# Editing a minibinder against a Bacillota cell surface protein

The target was a cell surface protein from Bacillota.

Target sequence: MMRKRITAAILTAAMCMSMPLTAFAAEDTVSQDQEISAVLTADPSYTVTIPASVSMGNEGTTVDVTAENVENIPEGRKISVTIAGTSAYRNQMVLEGDTSPNTSIRYQIISEAGETIETTGDKDQANGREVVAFTGNETKQYTIKPVIAGRFEYGVAYTGSITFGIQLADN

Starting binder, the first parent sequence: QNSRTYNANGGGYLRAHLMVYIDLLEFYYQMLKELYKKLKKDPNASEEEIEEVKALIKEAEEEMEARAAAQ

Backbone model:
Amino acid sequence: MMRKRITAAILTAAMCMSMPLTAFAAEDTVSQDQEISAVLTADPSYTVTIPASVSMGNEGTTVDVTAENVENIPEGRKISVTIAGTSAYRNQMVLEGDTSPNTSIRYQIISEAGETIETTGDKDQANGREVVAFTGNETKQYTIKPVIAGRFEYGVAYTGSITFGIQLADN
Amino acid sequence: QNSRTYNANGGGYLRAHLMVYIDLLEFYYQMLKELYKKLKKDPNASEEEIEEVKALIKEAEEEMEARAAAQ
Repeated sequence: MMRKRITAAILTAAMCMSMPLTAFAAEDTVSQDQEISAVLTADPSYTVTIPASVSMGNEGTTVDVTAENVENIPEGRKISVTIAGTSAYRNQMVLEGDTSPNTSIRYQIISEAGETIETTGDKDQANGREVVAFTGNETKQYTIKPVIAGRFEYGVAYTGSITFGIQLADN
Repeated sequence: QNSRTYNANGGGYLRAHLMVYIDLLEFYYQMLKELYKKLKKDPNASEEEIEEVKALIKEAEEEMEARAAAQ
């Protein structure tokens, strides 16, 4: 009992640790370069802040996105804020009205770079589209606006949510 | 009110709630005001039609005020 359990646990942990280290012996130069790179390129850190809620005006609303405590962003890289999805079917940029029968309103995002982002029914059309990007501590803006077309009920709140992805990306 | 992420080694996700209070009533109100201006200049417009549009403008104003007070 003692010999079998201890031997299995110790050998498994030691062999896994030894096997990776032994497997990297043929990569000593690469491992040293990677270790040196890790020491020389401290991990990136940042805090991205967005409003938790956004109310749109008829002509659109400018929304602040703030990057702060930005450290160790590699040369040629940026903090990219992209669309990662929405609360709507097929990740459409659509808001639902509290009506019977249901009505809906499309919306657009105009990125900080001036690109219009919208969906027209296809799945995931907006996913991966960049809204703003940062290399340092700063506040940038995007615009979000309703697409006022066709028939709408006045006095109705249209609601939904959008998910942003925040990651490093190449410039 | 704010949503944020911090990451030392990779990405994250932030969700924003979109609370769209679309003021389509303002668009309707502006249309009514333009209609009223045209009717006042039209020698063939009836007083009844002018008064009807004027009443609709007042109703739209009251509704806009009511919504502002409810927020």

All structures and binding outcomes here came from prediction, not from measurement.

## 1. Gly11→Pro and Phe27→Leu

Under Gly11→Pro and Phe27→Leu, the binder's predicted affinity moved upward. In its first helix, Phe27 had lacked a stable target contact, whereas Leu27 lay against target Asn58, Ile148 and Phe152. Loop position 11 gave up only faint contacts. Leucine plausibly suited this largely hydrophobic patch, but the pose also shifted and neither edit was tested alone. Both were kept.

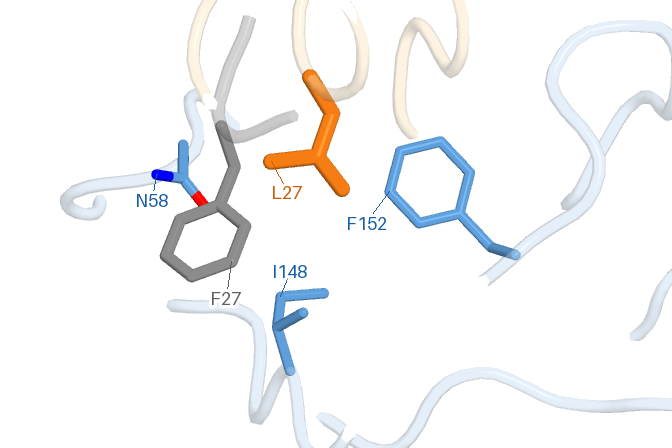
Phe27→Leu near target Asn58, Ile148 and Phe152, with the old side chain in gray overlaid on the new pose, the new one in orange and target residues in blue. Dashes in these pictures mark polar contacts in a single prediction; the description keeps to bonds found in a majority of the models.

## 2. Thr5→Phe, Tyr21→Ser and Ile22→Asp

With Thr5→Phe, Tyr21→Ser and Ile22→Asp, modelled binding improved over the parent sequence. In the binder's first strand, Phe5 traded contact with target Thr47 and a hydrogen bond to Thr49 for packing against Thr49 and Pro51. Binder loop residue Ser21 kept only a backbone hydrogen bond to target Met56, and Asp22 lost the isoleucine's contacts. The pose shifted again, and the contacts alone did not explain the gain. All three edits were carried forward.

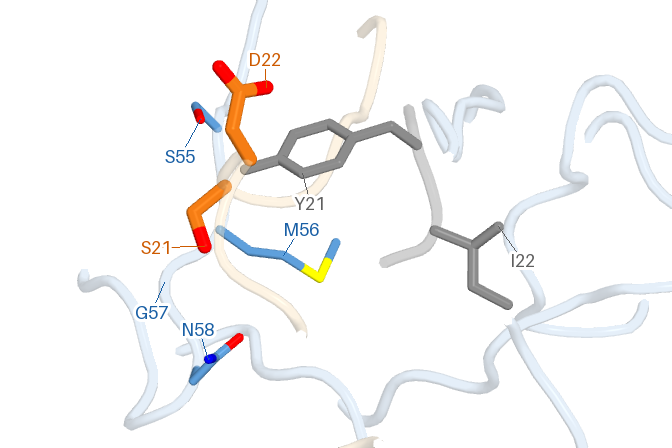
Tyr21→Ser and Ile22→Asp, overlaid on the new pose near target Ser55, Met56 and Asn58.

## 3. Met31→Tyr

The predicted affinity conferred by Met31→Tyr trailed that of the parent sequence. Met31, in the binder's first helix, had touched target Ile148, Arg151 and Phe152; tyrosine reached Ile148 and Gly150. A flexible chain may fit there better than a rigid ring. Despite a new salt bridge between binder Glu52 and target Arg151, the variant was dropped.

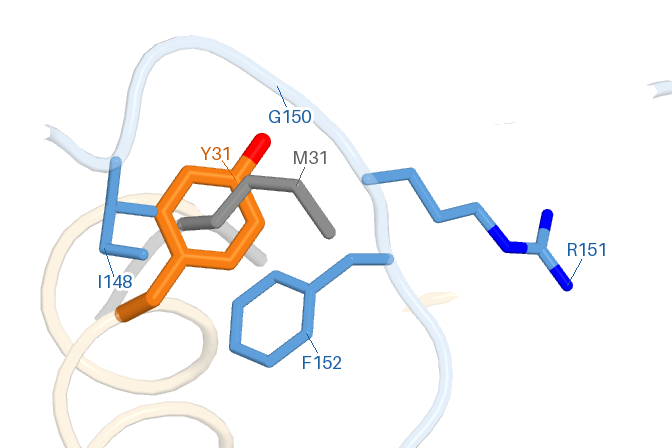
Met31→Tyr beside target Ile148, Gly150, Arg151 and Phe152.

## 4. His17→Leu, Ser21→Leu and Leu25→Met

The variant with His17→Leu, Ser21→Leu and Leu25→Met was predicted to bind far more weakly than the parent sequence. Binder His17 and Ser21 had made backbone hydrogen bonds along target Ala52, Val54 and Met56, while binder Leu25 met target Tyr154. No reliable pose emerged, so no single edit could be blamed, and none was kept.

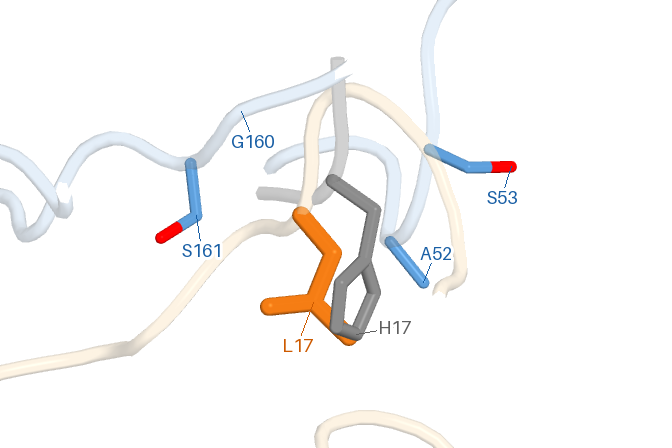
His17→Leu near target Ala52, Ser53, Gly160 and Ser161.

## 5. Gly12→Thr and Met19→Asn

Under Gly12→Thr and Met19→Asn, computed affinity fell steeply. Both sites lay in the binder's second strand, where the Gly12 backbone had paired with target Ile166, and that of Met19 with target Val54 and Met56. Asparagine's low strand propensity may have mattered, but the binder could not be placed with confidence. Both edits were discarded.

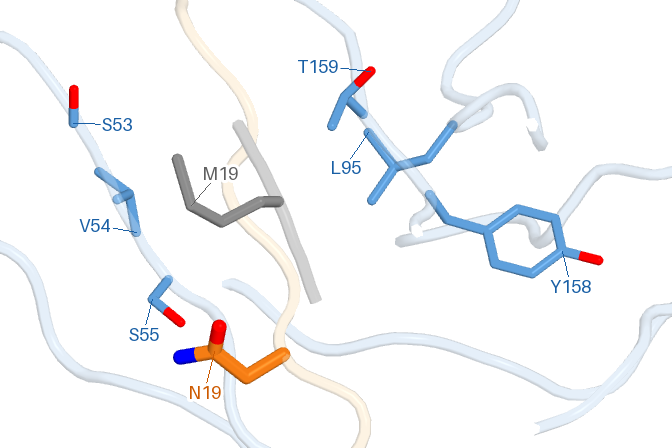
Met19→Asn, overlaid on the earlier pose near target Val54, Ser55 and Tyr158.

## 6. Ala16→Val, His17→Val and Leu18→Val

With Ala16→Val, His17→Val and Leu18→Val, predicted binding deteriorated sharply. In the binder's second strand, Leu18 had nestled among target Val54, Leu95, Tyr107, Ile144 and Ile162. Valine generally favors strands, but may have been too short at 18 or too bulky at 16. No trustworthy pose was available to check this, and the parent sequence stood.

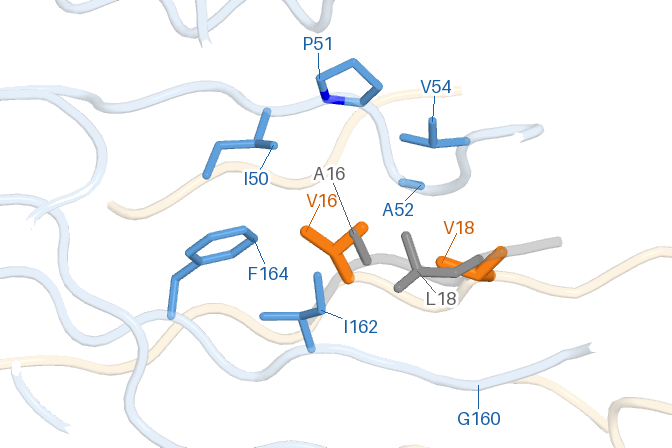
Leu18→Val and Ala16→Val near target Ile50, Val54, Ile162 and Phe164.

## 7. Leu27→Tyr

Leu27→Tyr gave a modelled affinity below that of the parent sequence. Tyrosine still touched target Asn58 and Ile148 but lost Pro146 and Phe152. Together with the earlier phenylalanine, this suggested that aromatic rings fit this helix position less well than leucine, which stayed.

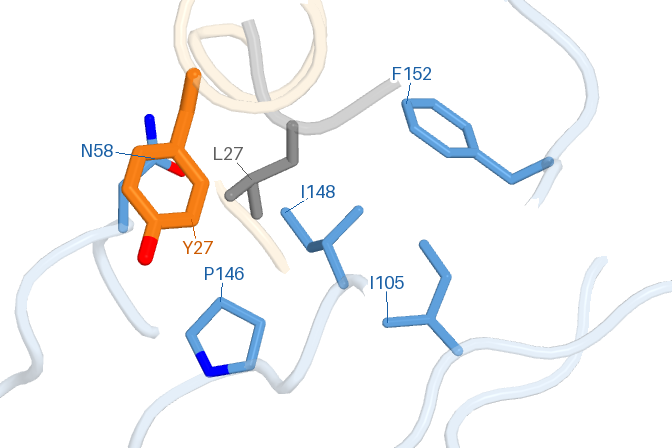
Leu27→Tyr beside target Asn58, Pro146, Ile148 and Phe152.

## 8. Ala8→Gly

The Ala8→Gly variant was predicted to bind more tightly than the parent sequence. This first-strand residue switched its backbone hydrogen bond from target Val48 to Tyr46, while binder Asn2 and Arg4 gained backbone bonds to target Ala52 and Ile50. Glycine's flexibility may have let the strand settle into a better alignment. The edit joined the parent sequence.

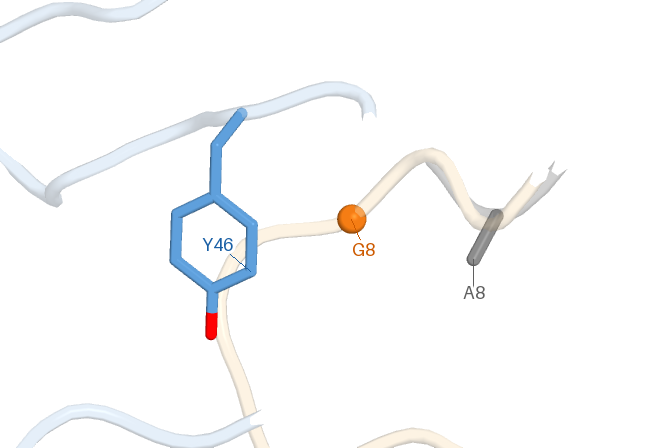
Ala8→Gly, overlaid on the new pose beside target Tyr46.

## 9. Phe5→Tyr and Gly8→Met

Under Phe5→Tyr and Gly8→Met, expected affinity dropped a long way. Binder Phe5 had rested on target Thr47 and Thr49, and Gly8 had paired with target Tyr46; the variant's pose was uncertain. Losing glycine's flexibility was a plausible cause, though the added hydroxyl could not be ruled out. Neither edit was kept.

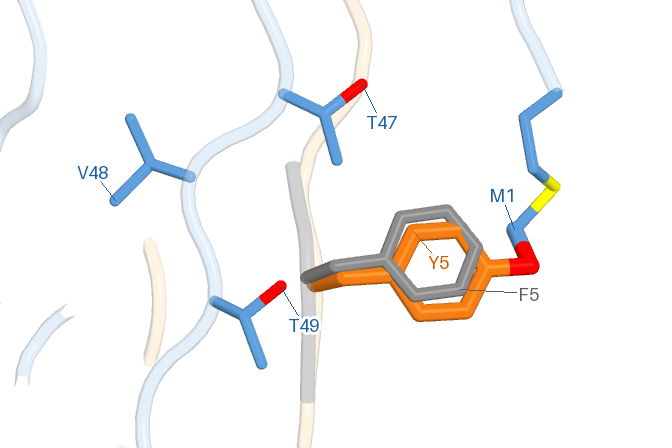
Phe5→Tyr near target Thr47, Val48 and Thr49.

## 10. Met31→Phe

With Met31→Phe, computed binding deteriorated greatly versus the parent sequence. The ring met target Ile148 and Ala149 but, like tyrosine, gave up Arg151 and Phe152. Since phenylalanine has no hydroxyl, the ring's shape seemed the likely problem in both variants. Methionine remained.

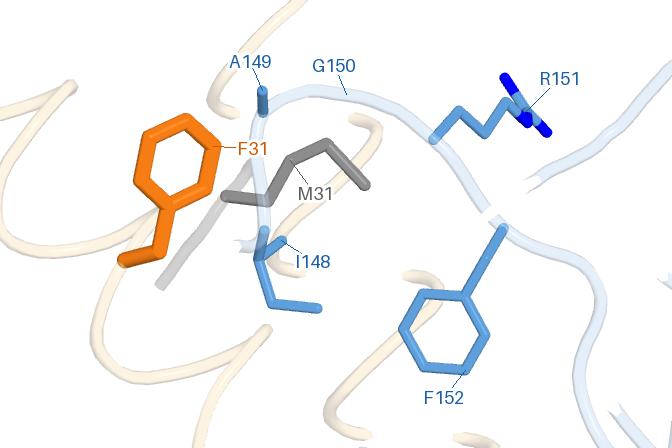
Met31→Phe beside target Ile148, Ala149, Arg151 and Phe152.

## 11. Arg15→Ser, Leu25→Tyr and Glu34→Ile

The predicted affinity conferred by Arg15→Ser, Leu25→Tyr and Glu34→Ile fell short of the parent sequence's. In the binder's second strand, Ser15 kept a hydrogen bond to target Thr163 but no longer reached Ser161. Helix positions 25 and 34 still met target Tyr154 and Ile148, respectively, while binder Asp23 lost its backbone bond to target Gly155. Either loss may have contributed, and the edits were dropped.

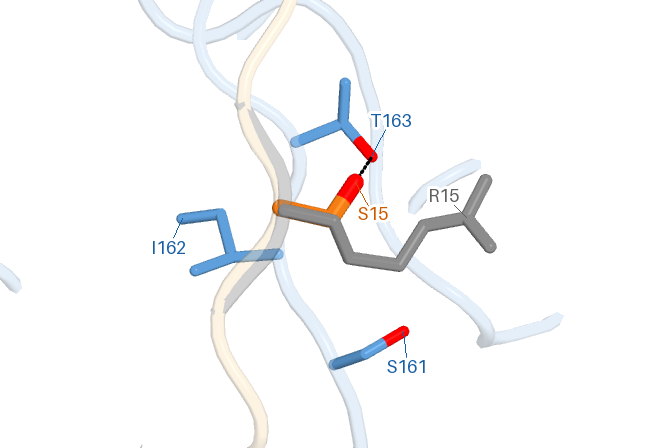
Arg15→Ser near target Ser161, Ile162 and Thr163.

## 12. Leu25→Val, Glu34→Trp and Arg67→Met

The variant carrying Leu25→Val, Glu34→Trp and Arg67→Met was modelled as a weaker binder than the parent sequence. Val25 still touched target Tyr154, which second-helix Arg67 had only grazed and Met67 did not hold. Trp34 spread from target Ile148 onto Ala149 and Gly150, but binder Asp23 again lost its bond to target Gly155. The wider packing apparently did not offset losses elsewhere, and the variant was set aside.

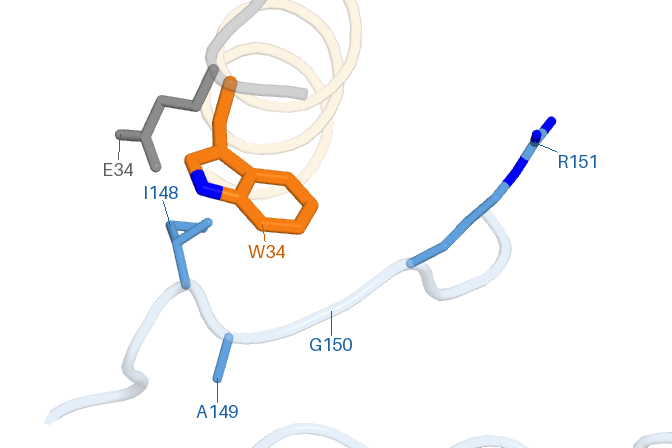
Glu34→Trp beside target Ile148, Ala149 and Gly150.

## 13. Met19→Leu

Under Met19→Leu, predicted affinity plunged. Binder Met19 had lain against target Ser55 while its backbone paired with Val54 and Met56; with leucine, no dependable pose was found. Those contacts did not explain why so conservative an edit cost so much. Methionine was retained.

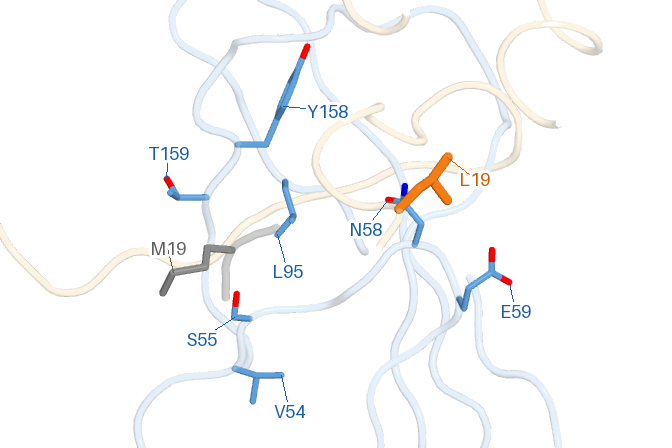
Met19→Leu, overlaid on the earlier pose near target Val54, Ser55 and Tyr158.

## 14. Tyr13→Phe

With Tyr13→Phe, modelled binding became much worse. Either ring, on the binder's second strand, covered target Ala84, Thr163 and Gly165, so local contacts did not explain the hydroxyl's value. Farther away, binder Asp23 and Leu24 lost target Gly155 and Tyr158, respectively, while other contacts formed, hinting at a wider adjustment. Tyrosine stayed.

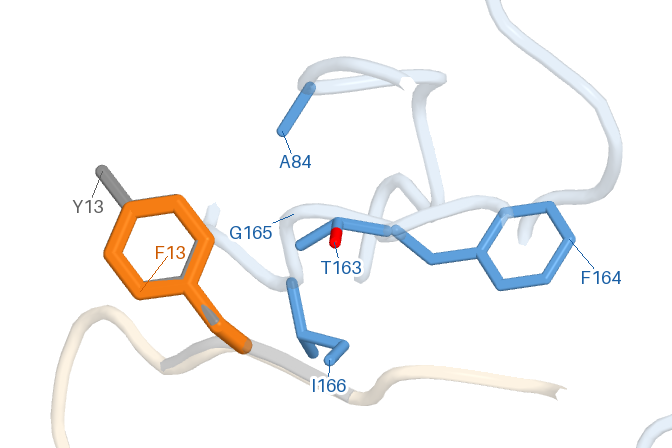
Tyr13→Phe beside target Ala84, Thr163 and Gly165.

## 15. Gln30→Lys

Gln30→Lys left the computed affinity trailing that of the parent sequence. In the binder's first helix, glutamine had only brushed target Ile148, whereas lysine leaned against it. A charge beside this hydrophobic residue may have been unfavorable, and binder Leu18 and Asp23 also lost packing against target Gly160 and Gly155. The edit was not kept.

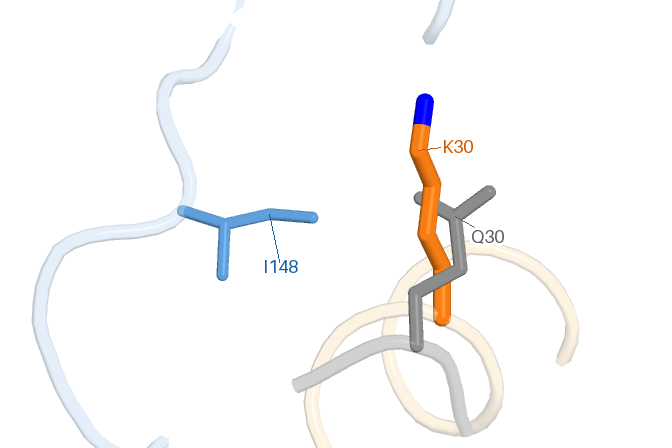
Gln30→Lys beside target Ile148.

## 16. Met19→Ile, Ser21→Ala and Tyr28→Phe

The variant with Met19→Ile, Ser21→Ala and Tyr28→Phe was expected to bind far more weakly than the parent sequence. Binder Ile19 kept its strand pairing and added target Thr159, while helix residue Phe28 still met target Phe152, Glu153 and Tyr154. Ala21 lost serine's side-chain hydrogen bond to the backbone of target Met56. That loss or the replacement of methionine may have mattered, but neither was isolated here. All three edits were discarded.

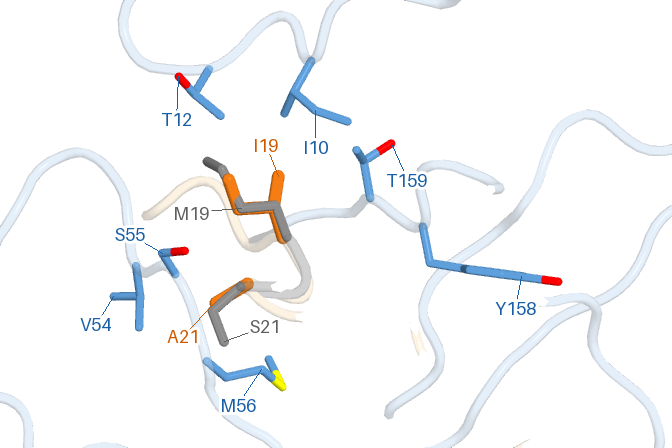
Met19→Ile and Ser21→Ala, overlaid on the new pose near target Val54, Ser55, Met56 and Thr159.

## 17. Asn7→Met, Leu14→Ile and Leu18→Glu

Under Asn7→Met, Leu14→Ile and Leu18→Glu, predicted affinity moved sharply downward. Binder Asn7 had hydrogen-bonded to target Thr47, and Leu14 had sat against target Val48, Ile50 and Ile166. Burying glutamate in the hydrophobic pocket occupied by binder Leu18 would probably be costly, although the variant gave no convincing pose to inspect. The parent sequence was unchanged.

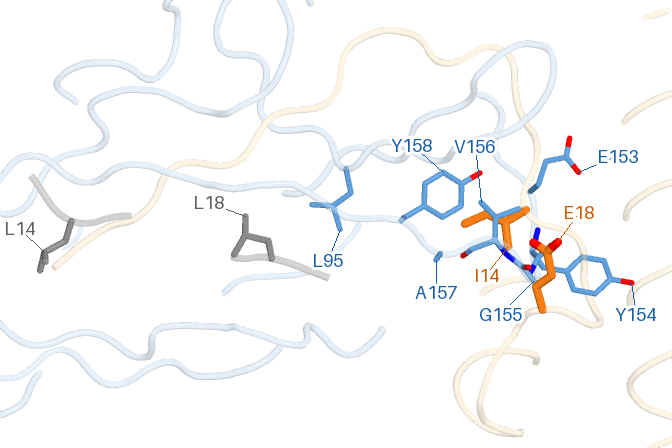
Leu18→Glu and Leu14→Ile, overlaid on the earlier pose with target Leu95, Tyr154 and Tyr158.

## 18. Tyr13→Trp, Leu14→Phe and Ala16→Gln

With Tyr13→Trp, Leu14→Phe and Ala16→Gln, computed binding deteriorated severely. Trp13 lost target Ala84, Phe14 lost target Val48, and Gln16 added hydrogen bonds to target Pro51 and Tyr142. Nearby, binder Leu18 no longer packed against target Val54 or Gly160, suggesting that the larger side chains together crowded the second strand. None was carried forward.

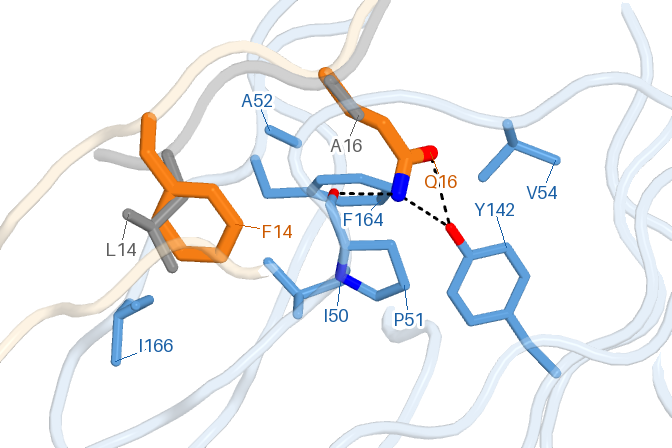
Ala16→Gln and Leu14→Phe near target Ile50, Pro51, Tyr142 and Phe164.

## What this target wants from a binder

The best design was variant 8, combining Thr5→Phe, Ala8→Gly, Gly11→Pro, Tyr21→Ser, Ile22→Asp and Phe27→Leu. It was predicted to bind far better than the starting binder, with a confidently modelled interface.

Final sequence: QNSRFYNGNGPGYLRAHLMVSDDLLELYYQMLKELYKKLKKDPNASEEEIEEVKALIKEAEEEMEARAAAQ

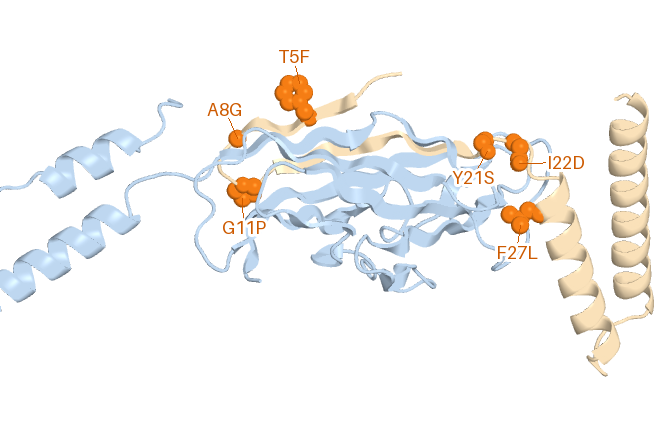
The final complex, with the target in pale blue, the binder in pale orange and side chains that differ from the start as orange spheres.

The predictions favored a binder whose backbone paired with the target's strands. Its first strand followed target Tyr46 to Ile50 and did best with glycine at position 8. Its second bonded to target Ala52 to Met56 on one side and Gly160 to Ile166 on the other, setting Leu14 and Leu18 against hydrophobic residues. Single edits there supported tyrosine at 13 and methionine at 19; the case for those leucines, a small Ala16 and a hydrogen-bonding Ser21 rested on contacts and combined edits.

In the binder's first helix, the predictions favored nonaromatic hydrophobic side chains, Leu27 and Met31, against target Ile148 and Phe152. They disfavored rings at either position, lysine at 30 and, less certainly, charge at 18 or added bulk along the second strand. Extra contacts alone did not ensure better predicted binding.